Scientist: What surface does this nanobody cover on the DUF402 domain-containing protein from Moraxella catarrhalis?

Target: MIVKFIARNNQYNDWLIKDKLYIVLDIYFNFYDKKIEIVVKSEDNHTPYVFDLSDFEIINSDLPQNWNFILHDNESVSLRPKEFLNEFWEEFHDGNPEYEKIFWDVYRKLEEFYIAQALFL

Starting nanobody: QVQLVESGGGLVQAGGSLRLSCAVSGRTSAINTMGWFRQAPGKEREFVAGINWKDGDTYVADSAKGRFTISRDNAKNSVYLQMDSLKPEDTALYYCAASLFQMPFDNFRASRADYWGQGTQVTVSS

A model of the two together, with the target as the first chain:
């Protein structure tokens, strides 16, 4: 999924640029709070951050085939790349070089997927 | 994995002070955000205060603004909630929470916490 940051105020100025496009890395459907939350690679040293989808415009709603559906114990739902399952985010944020490599390999594959769609549309 | 253990709760008179502590153990370098939530009987769990590990930025919910202060001690892997000018309305079970992600504090909801403590009871008598 590709989203554009709409920036209604100064809320995220240190993390996101107004009208810039971002690749969505993880989607969380919060049925309790009635929110949809996304992970994007921020402007703050490429650090992945969680944001509210309502602060964005969806530009491309397509997901690659290797995204998995996860039902959590609290009945919330996630959609994410298969590589980001299990302890991936814990290992990545711990600074494990193997998981940092996996992150960037997945990120480049996502870029290629959306670039290829733009070239054929 | 990450474990969170709260301490410092108890019974206090209105206008009094308490300091809650949250000890963090396990893969503590994976944590990017920590906060305090509370739940009063018959109410939903609500955000109280949060701190970002990376830059040390803090936020306190409007109900506690000017009375509560969140802080950290990286050497002890601990987060503190200093609660001053306590009111009977502050009576709740207080939870420490942690997230693997950084996030804006208006987006730090209970459902986004990756780890929780067991909670510590705070009771404020009139």
């Amino acid at each position: 999924m590709i989203v554009k940051f709409i920036a209604r105020n100064n809320q995220y100025n240190d993390w996101l640029i107004k009208d810039k496009l971002y690749i969505v890395l993880d989607i969380y459907f919060n049925f309790y709070d009635k929110k949809i939350e996304i992970v994007v690679k921020s402007e703050d040293n490429h650090t992945p951050y969680v944001f509210d989808l309502s602060d964005f415009e969806i530009i491309n709603s397509d997901l690659p085939q290797n995204w998995n559906f996860i039902l959590h114990d609290n009945e919330s739902v996630s959609l994410r790349p298969k590589e980001f399952l299990n302890e991936f985010w814990e290992e990545f944020h711990d600074g494990n070089p193997e998981y940092e490599k996996i992150f960037w390999d997945v990120y480049r594959k996502l870029e290629e997927f959306y670039i290829a769609q733009a070239l054929f549309l | 994995q990450v474990q969170l253990v709260e301490s410092g709760g108890g019974l206090v008179q209105a206008g009094g002070s308490l300091r809650l502590s949250c000890a963090v153990s396990g893969r503590t370098s994976a944590i990017n955000t920590m906060g305090w939530f509370r739940q009063a009987p018959g109410k939903e769990r609500e955000f109280v205060a949060g701190i970002n590990w990376k830059d040390g930025d803090t936020y306190v919910a409007d109900s506690a603004k000017g009375r509560f202060t969140i802080s950290r001690d990286n050497a002890k892997n601990s987060v503190y909630l200093q609660m001053d000018s306590l009111k009977p309305e502050d009576t709740a079970l207080y939870y420490c929470a942690a997230s693997l992600f950084q996030m804006p504090f208006d987006n730090f909801r209970a459902s986004r916490a990756d780890y929780w403590g067991q909670g510590t009871q705070v009771t404020v008598s009139s």

Colleague: It covers target strands carrying E37, V39, Y49 and V50, a helical stretch from W89 to D94, and nearby loops. Numbering is sequential along each chain, with no antibody scheme. All structures and binding changes here are computed predictions, not measurements.

Scientist: What happens with L100I/Q102F/D106P in CDR3?

Colleague: L100 rests against target W89 and E90, while Q102 and D106 hydrogen-bond to target Y49 and Q11. The calculation shows no real preference, so the starting design stays. I100 keeps its contacts, F102 meets target T47, Y49 and H93, and P106 only grazes Q11. Added packing may offset lost hydrogen bonds.

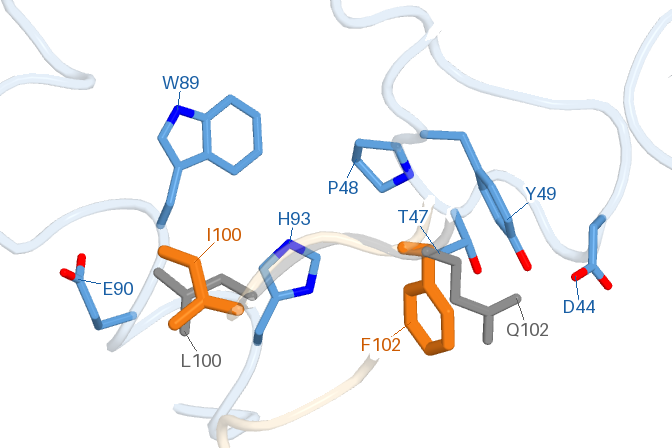
Q102F and L100I near target Y49, W89 and H93, with old side chains gray, new ones orange and target residues blue. The close-ups each come from a single predicted structure, whose polar contacts are dashed; only those that persist from model to model count as bonds in the text.

Scientist: And A30G in CDR1?

Colleague: A30 nestles against target E90, H93 and D94. Glycine is disfavored, and the complex cannot be modelled reliably. The methyl group may fill space against the helix or steady the loop.

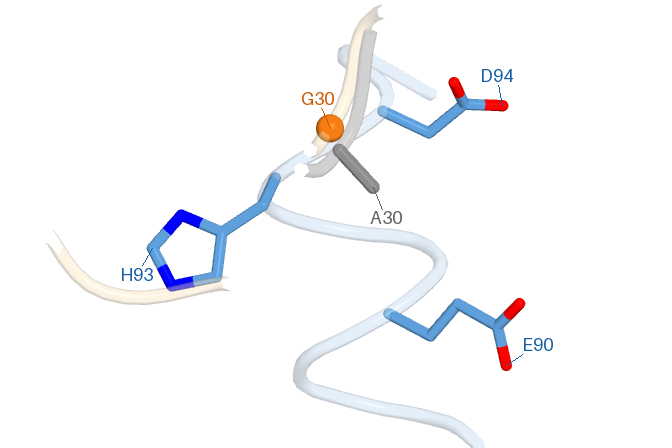
A30G beside target E90, H93 and D94.

Scientist: What about A30H/N32K/L100N?

Colleague: All face that helix, where N32 and the backbone of L100 hydrogen-bond to target H93. The calculation disfavors the variant and finds no dependable placement. Crowding or lost hydrophobic contact could be responsible, but no mutation is isolated.

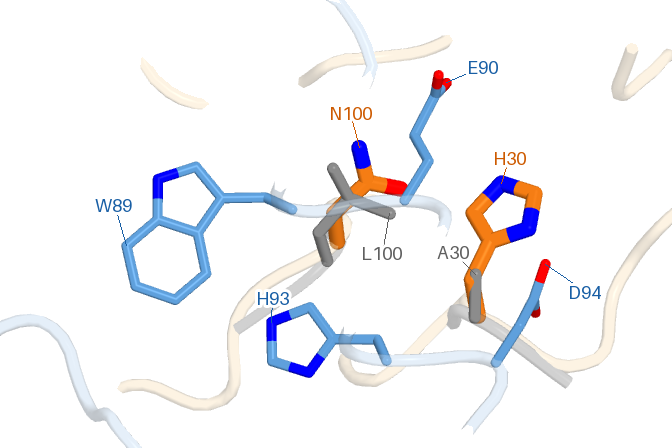
A30H and L100N near target W89, E90, H93 and D94.

Scientist: How does F101G fare?

Colleague: F101 lies among target V39, P48, V50 and W89. Removing its ring is disfavored, leaving the binding geometry uncertain. This hydrophobic patch probably needs a substantial side chain to cover it.

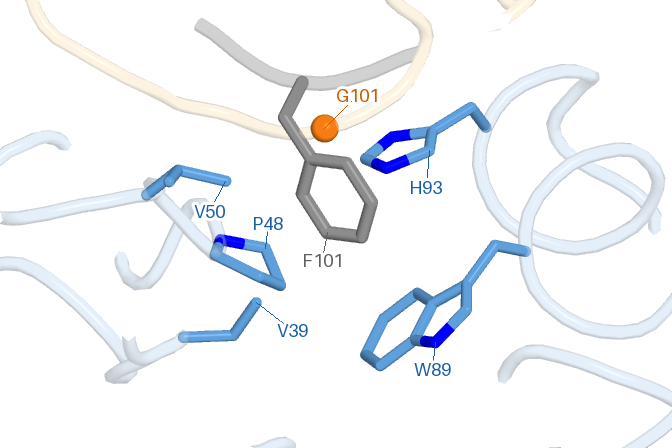
F101G laid onto the earlier design's pose, with target V39, P48, V50 and W89.

Scientist: And L100K/D106E/R109K?

Colleague: L100 touches target W89 and E90, D106 bonds to target Q11, and R109 lies against target D33 and K35. This combination is disfavored, with no trustworthy arrangement to inspect. A charge at binder position 100 may suit the tryptophan poorly, though the other mutations could contribute.

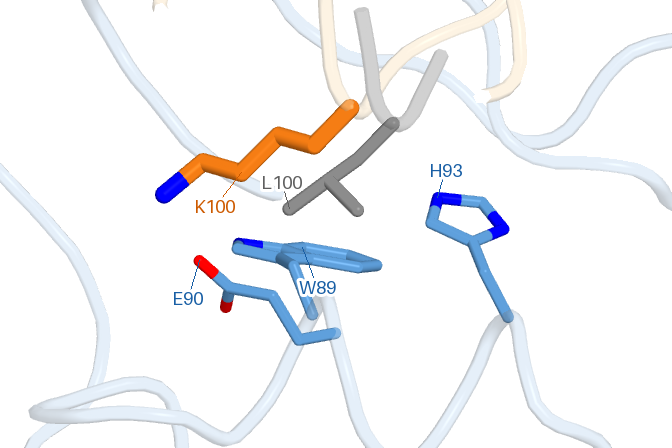
L100K beside target W89, E90 and H93.

Scientist: What does S29G do?

Colleague: S29, in CDR1, hydrogen-bonds to target D94. The calculation favors glycine, making this variant the current lead. G29 only brushes target H93 and D94, so contacts don't explain the gain. Perhaps glycine permits a more comfortable loop conformation.

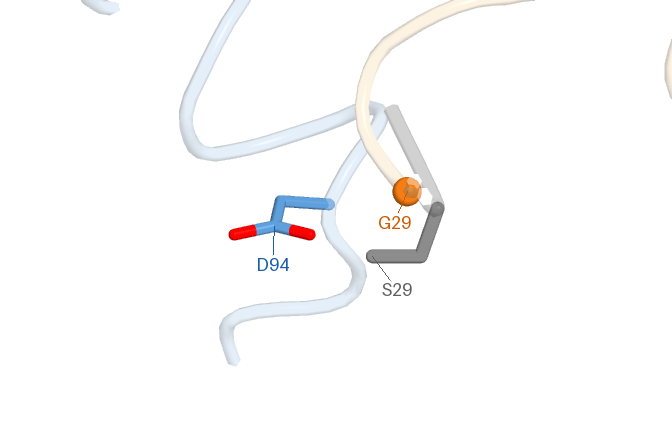
S29G beside target D94.

Scientist: From there, what about L100I/F101M/R112L?

Colleague: L100 touches target E90, F101 covers the hydrophobic patch, and R112 lies against target Y28 and V50 while forming a salt bridge with E37. The variant is disfavored. I100 touches target W89 and E90, and M101 keeps the patch covered. L112 still meets E37 and V50 but loses the bridge, and binder S111 loses its backbone bond to Y28. Those losses may matter, but the blame can't be divided.

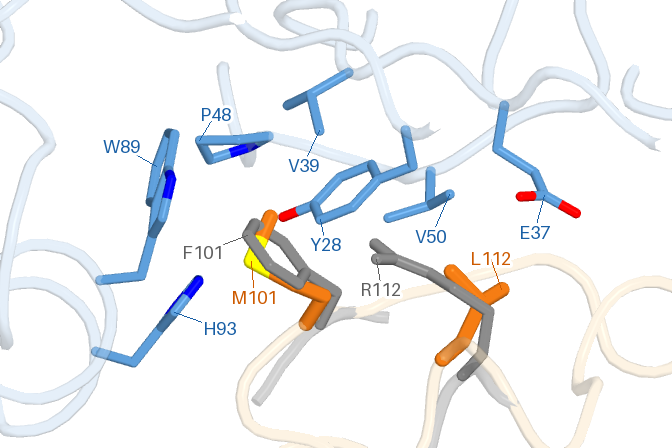
F101M and R112L near target Y28, E37, V50 and W89.

Scientist: And N32S/L100I/Q102L?

Colleague: N32 and the L100 backbone bond to target H93, and Q102 bonds to target Y49. This set is favored and becomes the current lead. The H93 bonds survive, I100 adds contact with target W89, and L102 rests on Y49, retaining its backbone bond to target V50. Binder K54 and D106 gain hydrogen bonds to the H93 backbone and target Q11, respectively. Better nonpolar fit may help, but credit belongs to the whole set.

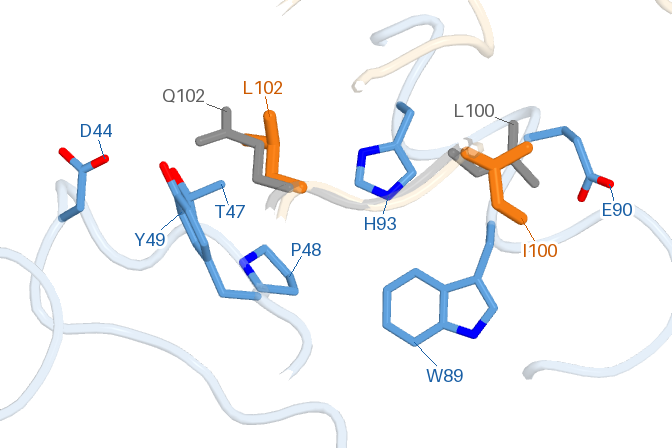
Q102L and L100I near target Y49, W89 and E90.

Scientist: How about G29H?

Colleague: G29 sits at the fringe of target H93 and D94. The calculation disfavors histidine. Its ring adds no real contact, and binder D106 loses its bond to target Q11. Backbone freedom may matter more here than a side chain.

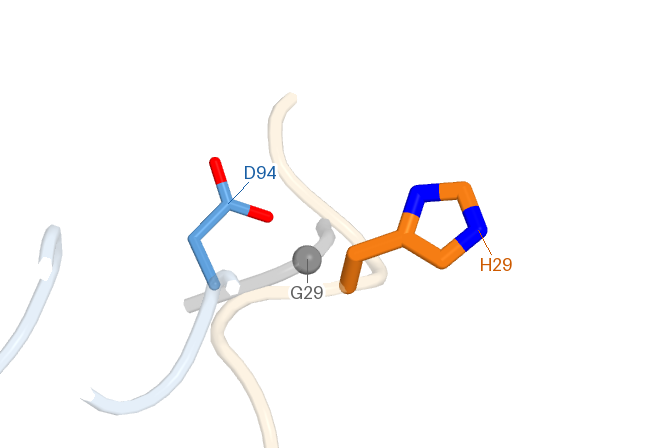
G29H beside target D94.

Scientist: What happens with R27S?

Colleague: R27, in CDR1, forms salt bridges with target E87, E91 and D94. Serine is disfavored. It merely skims target E90, and binder R109 also loses bridges to target E37 and D52, although binder Y115 regains a bond to E90. The acidic cluster likely suits arginine's reach and charge.

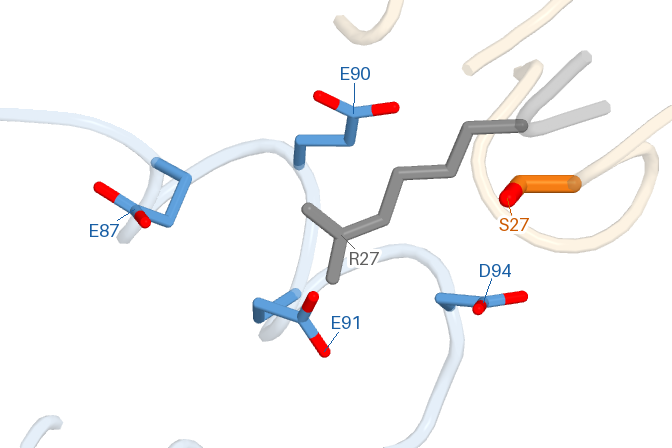
R27S near target E87, E90, E91 and D94.

Scientist: And D106I?

Colleague: D106 hydrogen-bonds to Q11 in a target loop. Isoleucine is favored by the calculation and joins the current lead. It lies against Q11, possibly providing contact without the cost of stripping water from a carboxylate.

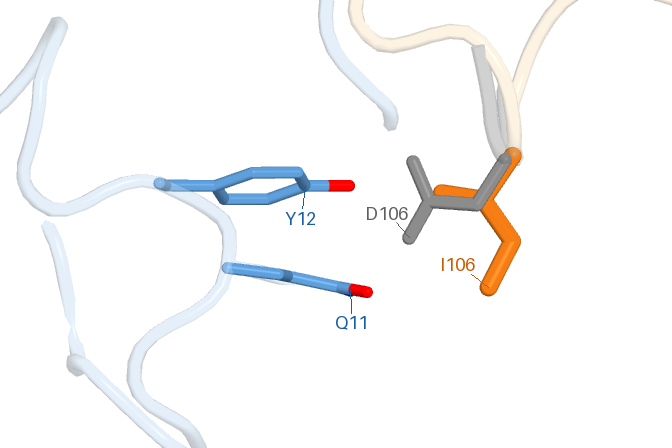
D106I beside target Q11 and Y12.

Scientist: What about F101M alone?

Colleague: F101 contacts target V39, V50 and W89. The calculation favors methionine, which is carried forward. It touches the same residues, while binder I100 loses its backbone bond to target H93 and binder R112 loses contact with V50. The contacts don't explain the gain, though a flexible hydrophobic chain might fit the patch better.

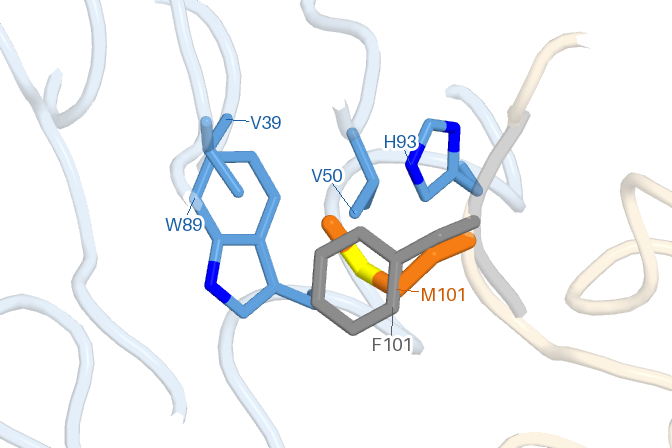
F101M among target V39, V50 and W89.

Scientist: How does G29A/R112H fare?

Colleague: G29 hardly reaches the helix, while R112 touches target Y28 and pairs with E37. This variant is strongly disfavored. A29 gains no real contact, and H112 hydrogen-bonds to E37 but gives up the salt bridge and Y28. Reduced loop freedom, poorer packing or both could be responsible.

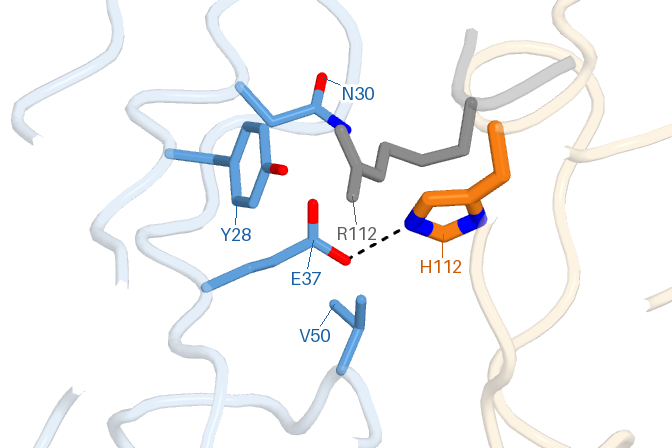
R112H near target Y28, N30, E37 and V50.

Scientist: And T33I/R112L?

Colleague: T33, in CDR1, has no persistent target contact, and R112 still engages target Y28 and E37. The pair is favored, giving a new current lead. I33 also lacks a steady partner, L112 lies against both Y28 and E37, and binder R109 gains a salt bridge to target D33. Packing against Y28, missing in the earlier variants at position 112, may matter more than charge, but I33 could contribute indirectly.

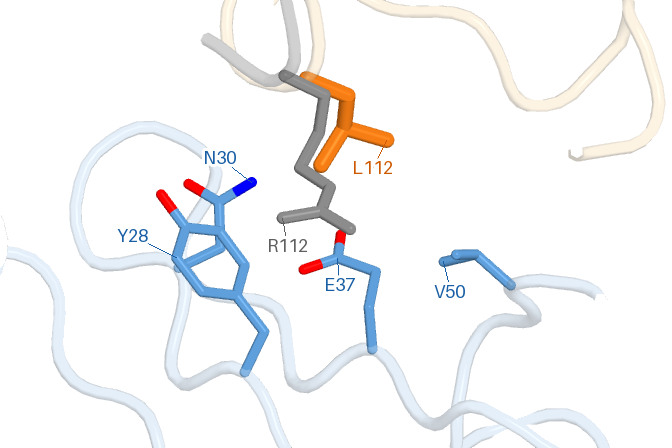
R112L near target Y28, N30, E37 and V50.

Scientist: What about I100N/M103W/S111H?

Colleague: I100 contacts target W89 and E90, M103 touches target V50, and S111 hydrogen-bonds to target N30 and D33. The calculation strongly disfavors this variant and yields no reliable complex. Asparagine may sacrifice nonpolar contact and the larger rings may crowd the interface, but their effects aren't separable.

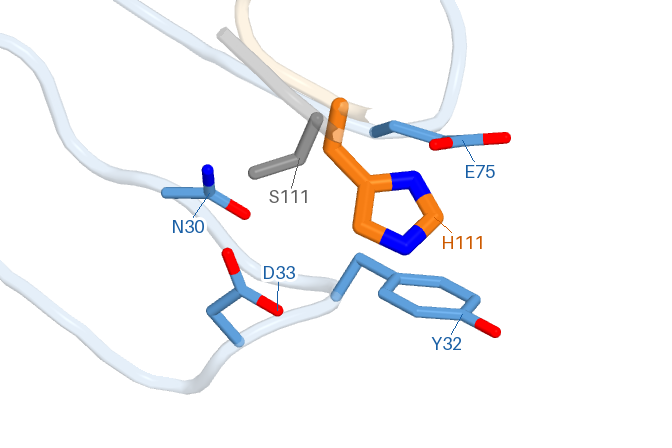
S111H near target N30, Y32 and D33.

Scientist: And L102M?

Colleague: L102 rests on target Y49, with its backbone bonded to target V50. Methionine is about neutral, so leucine stays. M102 keeps those interactions and reaches target T47, while binder P104 gains contact with Y49. Extra contact here apparently adds little.

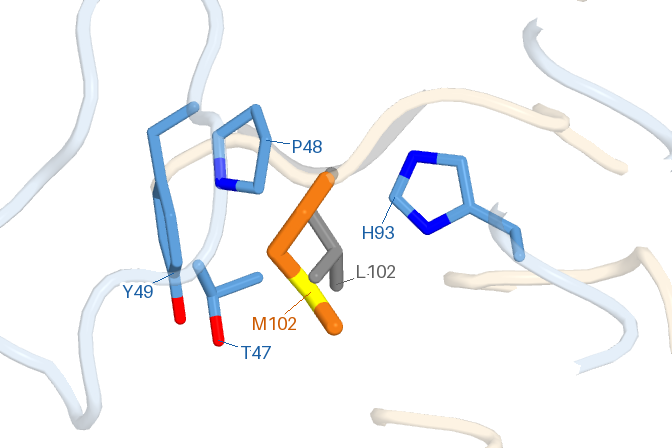
L102M beside target T47, P48 and Y49.

Scientist: Which design comes out best overall?

Colleague: The one carrying S29G/N32S/T33I/L100I/F101M/Q102L/D106I/R112L. It is strongly favored over the start, and its interface is predicted with confidence.

Final nanobody: QVQLVESGGGLVQAGGSLRLSCAVSGRTGAISIMGWFRQAPGKEREFVAGINWKDGDTYVADSAKGRFTISRDNAKNSVYLQMDSLKPEDTALYYCAASIMLMPFINFRASLADYWGQGTQVTVSS

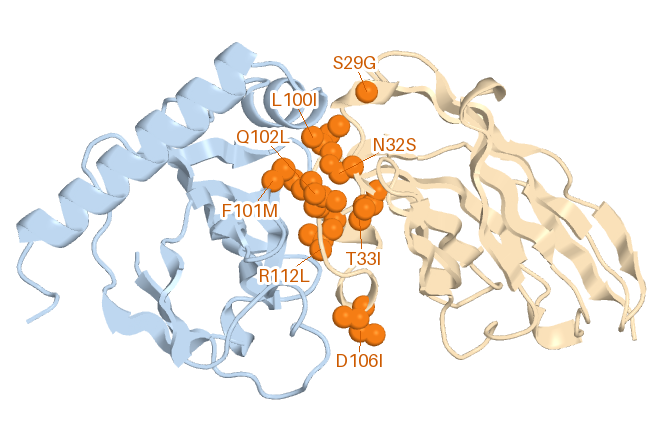
The final complex, with the target pale blue, the binder pale orange and side chains that differ from the start as orange spheres.

Scientist: So what does this target want from a binder?

Colleague: The predictions favor a largely hydrophobic CDR3 face: I100 against target W89, M101 over target V39, V50 and W89, L102 on target Y49, I106 against target Q11, and L112 reaching target Y28. Binder M103 and P104 extend that face over target V50, Y12, W15 and F51.

Around it, they favor a long, positive side chain at binder position 27 for the acidic cluster, glycine at 29 and alanine over glycine at 30. The best model also has binder S32 and S111 hydrogen-bonded and R109 paired with target acids, though their individual worth is untested.

They argue against stripping the side chain from position 101 or enlarging 29 and, less certainly because mutations came together, against polar residues at 100 or histidine at 111 or 112. Context matters too: L100I/F101M/R112L is disfavored in an earlier background, yet all three mutations belong to the design with the best predicted binding.